A nanobody against a Pseudomonadota Imm33-like domain

The starting design is a 118-residue nanobody (VHH) that sits against the strands and adjoining loops of an Imm33-like domain-containing protein from Pseudomonadota. Every structure here is a model, and every verdict on binding is computed rather than measured.

Target sequence: MNQRSAVEELQRELCRRLPAEFFAAPPTCTLGIALNVRDGILPINGLRHPPSAGTSGWYIWAGEEFSTEADFFKPLHIEHLDGWAPEIKKYLGLPPGWRFLIAPGYEDIWFDEKLLRLDGE

Starting nanobody: QVQLVESGGGLVQPGGSLRLSCVDSRSGFDPLYSNWYRQAPGKERELVAALYRGGYITYADSVKGRFTISRDNAKNTVYLQMRDLKPEDTAVYYCNLDEGLPGVPGPWGQGTQVTVSS

Predicted complex (target, then binder):
Amino acid sequence: MNQRSAVEELQRELCRRLPAEFFAAPPTCTLGIALNVRDGILPINGLRHPPSAGTSGWYIWAGEEFSTEADFFKPLHIEHLDGWAPEIKKYLGLPPGWRFLIAPGYEDIWFDEKLLRLDGE
Amino acid sequence: QVQLVESGGGLVQPGGSLRLSCVDSRSGFDPLYSNWYRQAPGKERELVAALYRGGYITYADSVKGRFTISRDNAKNTVYLQMRDLKPEDTAVYYCNLDEGLPGVPGPWGQGTQVTVSS
Repeated sequence: MNQRSAVEELQRELCRRLPAEFFAAPPTCTLGIALNVRDGILPINGLRHPPSAGTSGWYIWAGEEFSTEADFFKPLHIEHLDGWAPEIKKYLGLPPGWRFLIAPGYEDIWFDEKLLRLDGE
Repeated sequence: QVQLVESGGGLVQPGGSLRLSCVDSRSGFDPLYSNWYRQAPGKERELVAALYRGGYITYADSVKGRFTISRDNAKNTVYLQMRDLKPEDTAVYYCNLDEGLPGVPGPWGQGTQVTVSS
């Protein structure tokens, strides 16, 4: 079984457990990811807005501090995620409106309808 | 109108204890994190403790084992229990309750002064 198949199985299993509808995030789409994810800062936050052309809608950052600067989130193709945070891949099948917060031994996953409005900056 | 009110600060001797409170007057607000920060004279504001929804907690290294953050949902109040206080803990302490939405800052309180001196 190849690596892509194993990740999708994890994504679908997570969706069944919640439950949530599985919503693909193709490897060729981008997500927004903050550099602080690579600094070992915890917890890792993720949230998904409705996708637009070429994007998955995912935004990923670490800790309590984030910025409204245009360059805080860097575009990253999902296929390159292993060099940043392979541990988040199983969550990327959650549909728009879903959020997660993770650290070793800690996992919180929830729906936030505010994300579906795209009115955040 | 004030939404966050910190209290419980004061003058205390080294080795003493204080319990800070942060009361959120908004009903129905459910923050992603409930944080305590402090700012000493001439220093930048620093995170002291963070309490996330679901119970994940972080502490600054300088306060681990001495400070405990907690929340009483019935009273809509976040606490910081401070024990074994040291002069370097002297600062204005602020709470911040935030939804964790980038670009949407949460409110700050006015702070409560903690002074540790003999």

Residues are numbered sequentially along each chain, without an antibody numbering scheme. In CDR1, L32 rests on target W110, and Y33 hydrogen-bonds to the backbone of target E64. Framework L47 and CDR2 residues A50 and Y52 gather around that glutamate, while R53 and Y56 meet the target strand carrying Y106 and D108. In CDR3, E99 and G100 make backbone hydrogen bonds to target R99, E99 and L101 engage target K114, and P102 lies against target W61, F66 and F73. Each mutant is made from, and compared with, the current lead, which at first is this design.

Mutant 1. Y56V, in CDR2, is predicted to bind far more weakly. The tyrosine lies across target P43, A103 and Y106, whereas the valine mutant cannot be placed on the target with confidence. A short, branched side chain probably cannot span the surface that the ring covers.

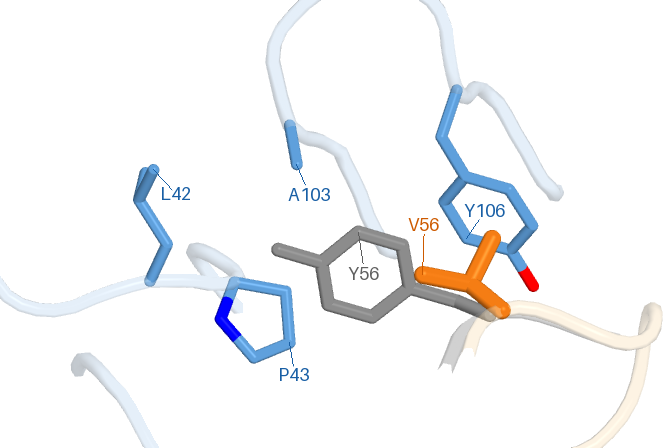
Y56V overlaid on the earlier design's pose near target L42, P43, A103 and Y106, with the old side chain gray, the new one orange and target residues blue. Here and below, any dashes link polar atoms that lie close in one sampled model; the text follows the consensus of the predictions, so the two can differ.

Mutant 2. With R53Q, also in CDR2, computed binding goes down. The arginine forms a salt bridge with target D108, packs against W110 and hydrogen-bonds through its backbone to Y106. Neutral glutamine keeps no lasting contact, and new contacts from binder Y33 to target N45 and E64 do not compensate.

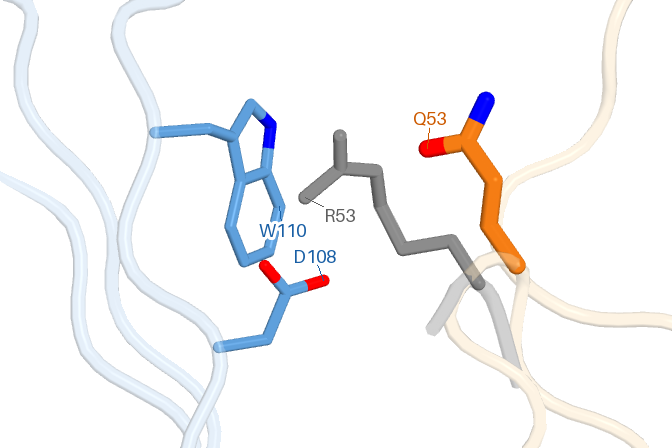
R53Q beside target D108 and W110.

Mutant 3. R53K also decreases predicted affinity. Lysine preserves the charge yet makes no stable contact with the target, although binder Y33 again finds target N45. Charge alone therefore seems insufficient: arginine's flat guanidinium group can pair with a carboxylate while lying against an indole ring, as target D108 and W110 invite.

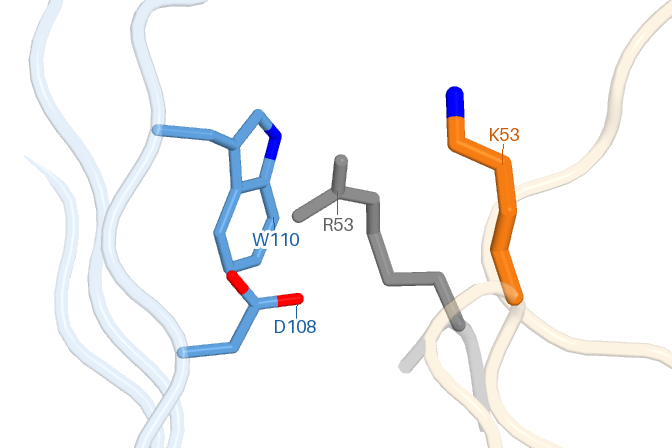
R53K with target D108 and W110.

Mutant 4. G100R, in CDR3, is expected to hurt badly. The glycine's backbone hydrogen-bonds to target R99, and with arginine in its place no reliable pose emerges. The loop may need glycine's small size or flexibility to come this close, and a positive charge beside the target's arginine could add repulsion.

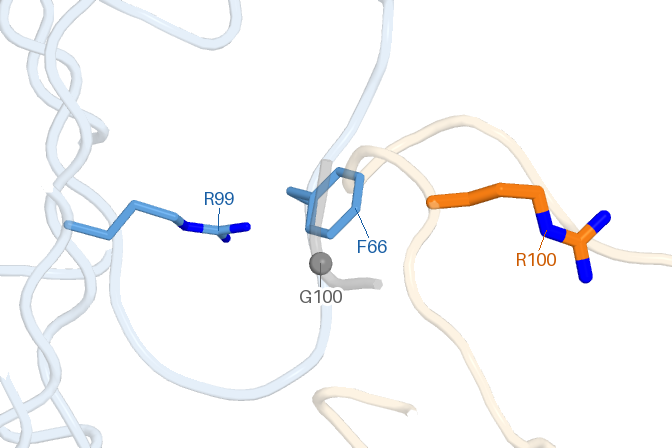
G100R set onto the earlier design's pose, near target F66 and R99.

Mutant 5. P102I, in CDR3, increases predicted affinity. Proline touches target W61, F66 and F73; isoleucine gives up W61, keeps both phenylalanines and reaches target L47 and Y59. It appears to fill this largely aromatic pocket more fully. The mutant becomes the current lead.

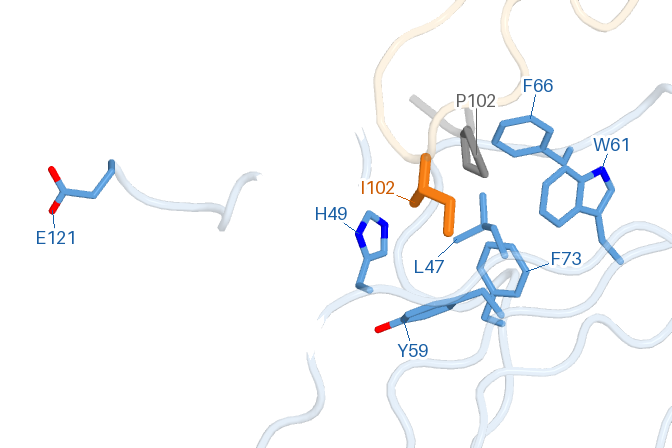
P102I among target L47, Y59, W61, F66 and F73.

Mutant 6. After I102L, computed binding goes down sharply. Leucine retains target L47 and F66 but loses Y59 and F73, while binder L32 picks up target L101. The two isomers are similarly hydrophobic, so shape is the likely cause: moving the branch one carbon outward seems to spoil the fit. Isoleucine stays.

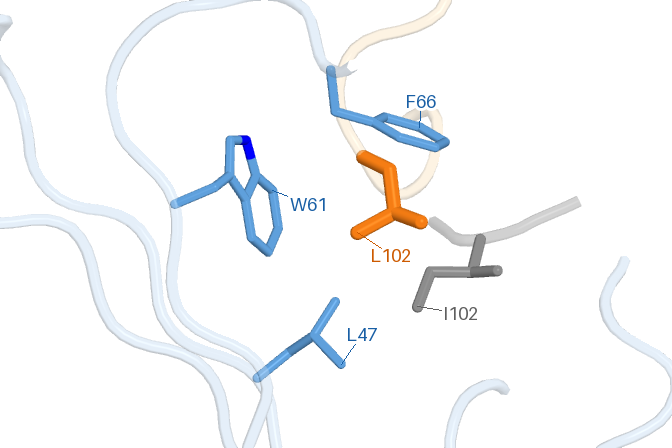
I102L near target L47, W61 and F66, with the old binder laid onto the new pose.

Mutant 7. N35H in CDR1 and E99W in CDR3 together reduce predicted binding. Histidine hydrogen-bonds to target E64, which asparagine only grazes. Tryptophan keeps the backbone bond to target R99 but forfeits the salt bridge with K114. Binder Y33 gains contacts, while binder L47 and A50 leave target E64 and binder Y56 leaves target P43. The lost charge pair is a plausible cost, but neither mutation is tested alone.

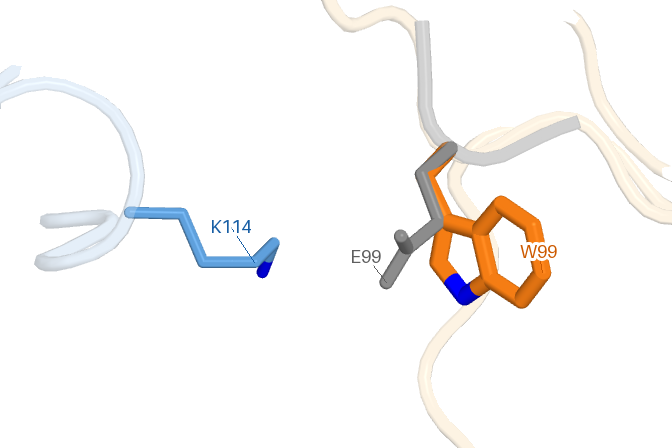
E99W next to target K114.

Mutant 8. Y33F in CDR1, combined with G103I in CDR3, is predicted to bind much more weakly. In the current lead, Y33 hydrogen-bonds to target W61 and the backbone of G63. Phenylalanine, lacking the hydroxyl, only packs against target E64 and F66. Position 103 merely brushes the target with either residue. The missing hydrogen bonds may matter, though replacing a loop glycine could also distort CDR3.

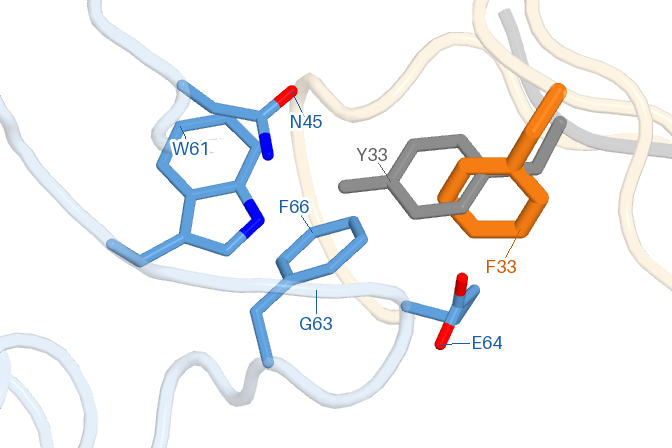
Y33F among target N45, W61, G63, E64 and F66.

Mutant 9. L32H in CDR1 and L101M in CDR3 leave predicted binding essentially unchanged. Histidine stays on target W110 and adds a hydrogen bond to R99; methionine stays on target K114 and extends to L115. Binder Y33 gains a hydrogen bond to target N45, while binder T58 loses one to target E64. The added contacts bring no evident net benefit, and neither mutation is kept.

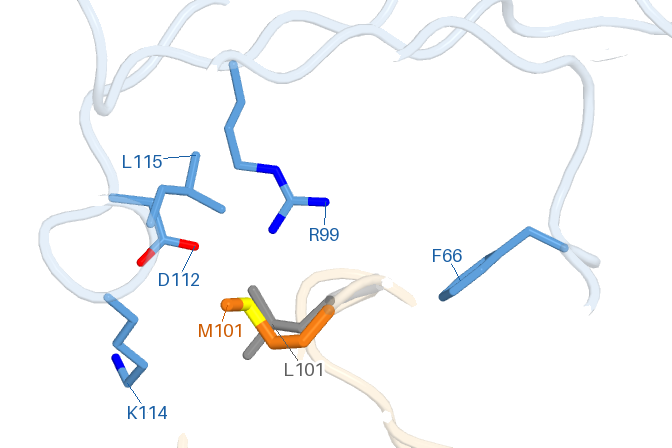
L101M with target F66, R99, D112, K114 and L115.

Mutant 10. G54R, in CDR2, makes little difference to computed binding. Glycine scarcely meets target Y106 and D108, whereas arginine packs against both and forms a salt bridge with D108. Because binder R53 already pairs with that aspartate in the current lead, another positive charge may offer little. The glycine is retained.

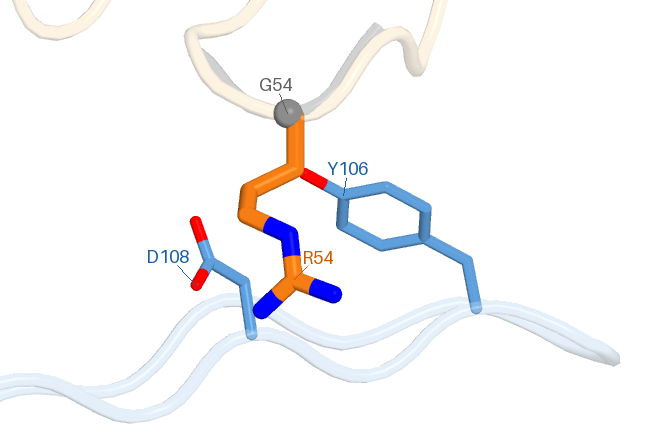
G54R alongside target Y106 and D108.

Mutant 11. With G100M and L101D, both in CDR3, predicted affinity decreases steeply. The current lead uses these positions to hydrogen-bond to target R99 and pack on K114, but the mutant has no dependable pose. The result fits a need for glycine at 100, as mutant 4 suggests, although exchanging the neighboring leucine for a charged residue could also contribute.

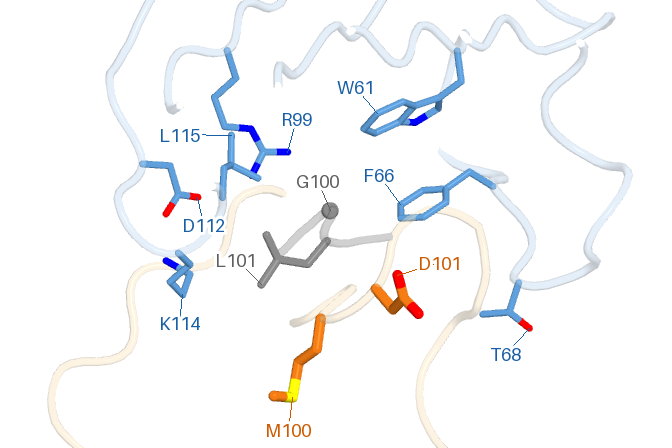
G100M and L101D superposed on the earlier design's pose, near target F66, R99, D112 and K114.

Mutant 12. The CDR1 pair G28D and L32N is predicted to bind more tightly. Position 28 makes no lasting target contact before or after, and asparagine rests on target W110 as leucine does. Binder Y33 now packs against and hydrogen-bonds to target N45, binder N35 packs on target E64, and binder T58 loses its bond to E64. CDR1 may settle differently, but the Y33 bond also appears in mutants that bring no gain, so the contacts do not fully explain the result. Both mutations enter the current lead, with neither earning separate credit.

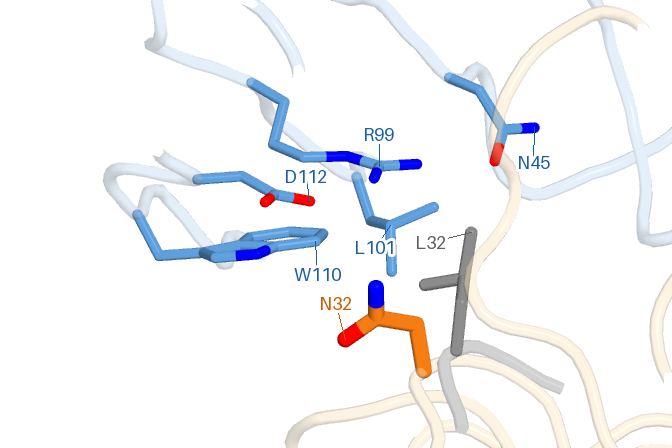
L32N near target N45, R99, L101, W110 and D112.

Mutant 13. G55R in CDR2 with V104E in CDR3 greatly reduces predicted binding. Neither original residue holds a steady contact with the target, yet the mutant yields no trustworthy pose. Lost contacts cannot explain this; either mutation might disturb the shape of its loop.

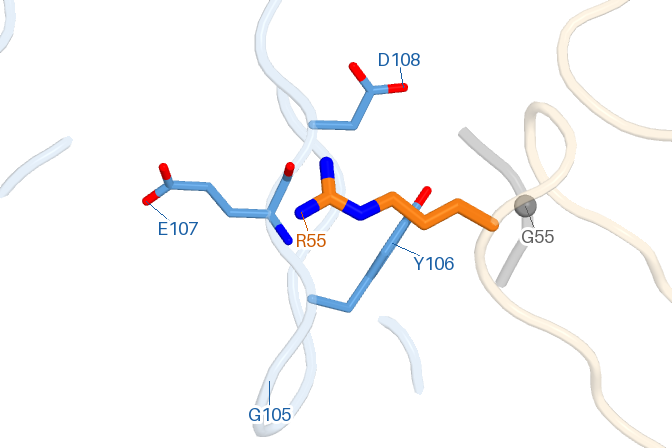
G55R placed on the earlier design's pose, beside target G105, Y106, E107 and D108.

Mutant 14. P105D, in CDR3, is expected to hurt severely. The proline has no persistent target contact, but with aspartate the complex is no longer modelled with confidence. Proline restricts the backbone, so it may hold the loop in a shape that presents binder residues 99 to 102 to the target.

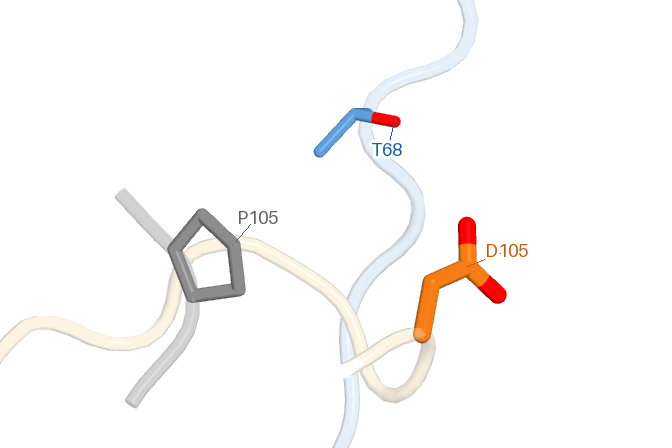
P105D overlaid on the earlier design's pose, with target T68.

Mutant 15. When G55R and P105D are combined, computed binding again goes far down. Neither position steadily touches the target in the current lead, and no convincing pose is found for the mutant. P105D does comparable damage alone, so this shows only that G55R fails to rescue it.

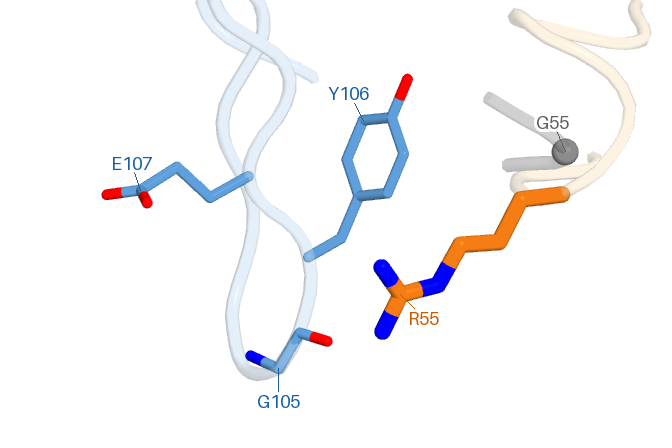
G55R on the earlier design's pose, next to target G105, Y106 and E107.

Mutant 16. G54F in CDR2 plus E99Y in CDR3 brings a large decrease in predicted affinity. G54 only skims target Y106 and D108, whereas E99 bonds to target R99 and forms a salt bridge with K114. The mutant's pose is too uncertain to assign contacts. Position 54 tolerates arginine, and mutant 7 also suffers with an aromatic residue at 99, so suspicion falls on E99Y, although the phenylalanine cannot be cleared.

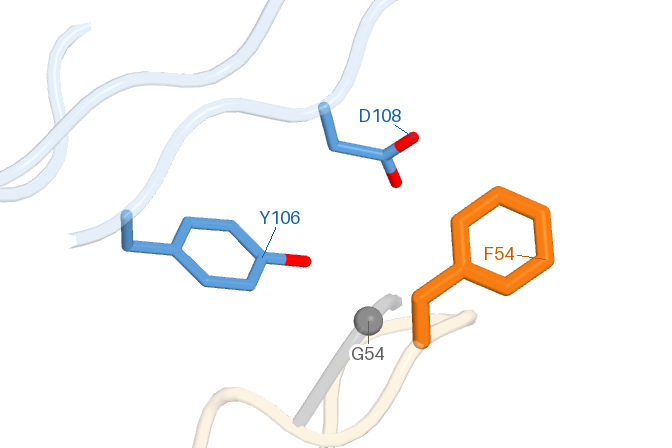
G54F beside target Y106 and D108.

The best design overall is mutant 12, which carries G28D, L32N and P102I. Its predicted binding is improved over the start, and its interface is modelled with moderate confidence.

Final nanobody: QVQLVESGGGLVQPGGSLRLSCVDSRSDFDPNYSNWYRQAPGKERELVAALYRGGYITYADSVKGRFTISRDNAKNTVYLQMRDLKPEDTAVYYCNLDEGLIGVPGPWGQGTQVTVSS

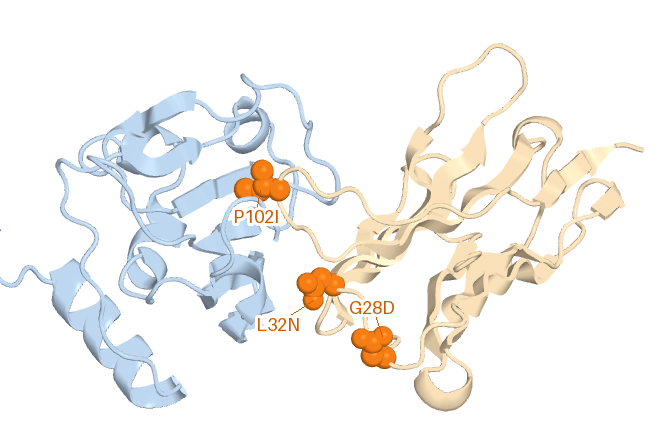
The whole final complex, with the target pale blue, the binder pale orange and the side chains that differ from the start as orange spheres.

For this target, the predictions favor side chains of particular shape at a few binder positions. Isoleucine at 102 suits the pocket of target L47, Y59, F66 and F73 better than proline and far better than leucine. Tyrosine at 56 covers target L42, P43, A103 and Y106, and arginine at 53 meets target D108 and W110 as neither lysine nor glutamine does. Glycine at 100 lets the backbone approach target R99, and proline at 105 seems to support the loop.

With less direct evidence, the predictions favor glutamate at 99 opposite target K114, a hydrophobic residue at 101, tyrosine at 33 near target N45 and E64, and D28 with N32 as a pair. Binder Y52, never mutated, also hydrogen-bonds to target E64. The changes to avoid are shortening Y56, replacing R53, enlarging G100 and, more tentatively, giving up the charge at 99. Loop residues that scarcely touch the target are not necessarily free to change, and an added salt bridge need not increase predicted affinity.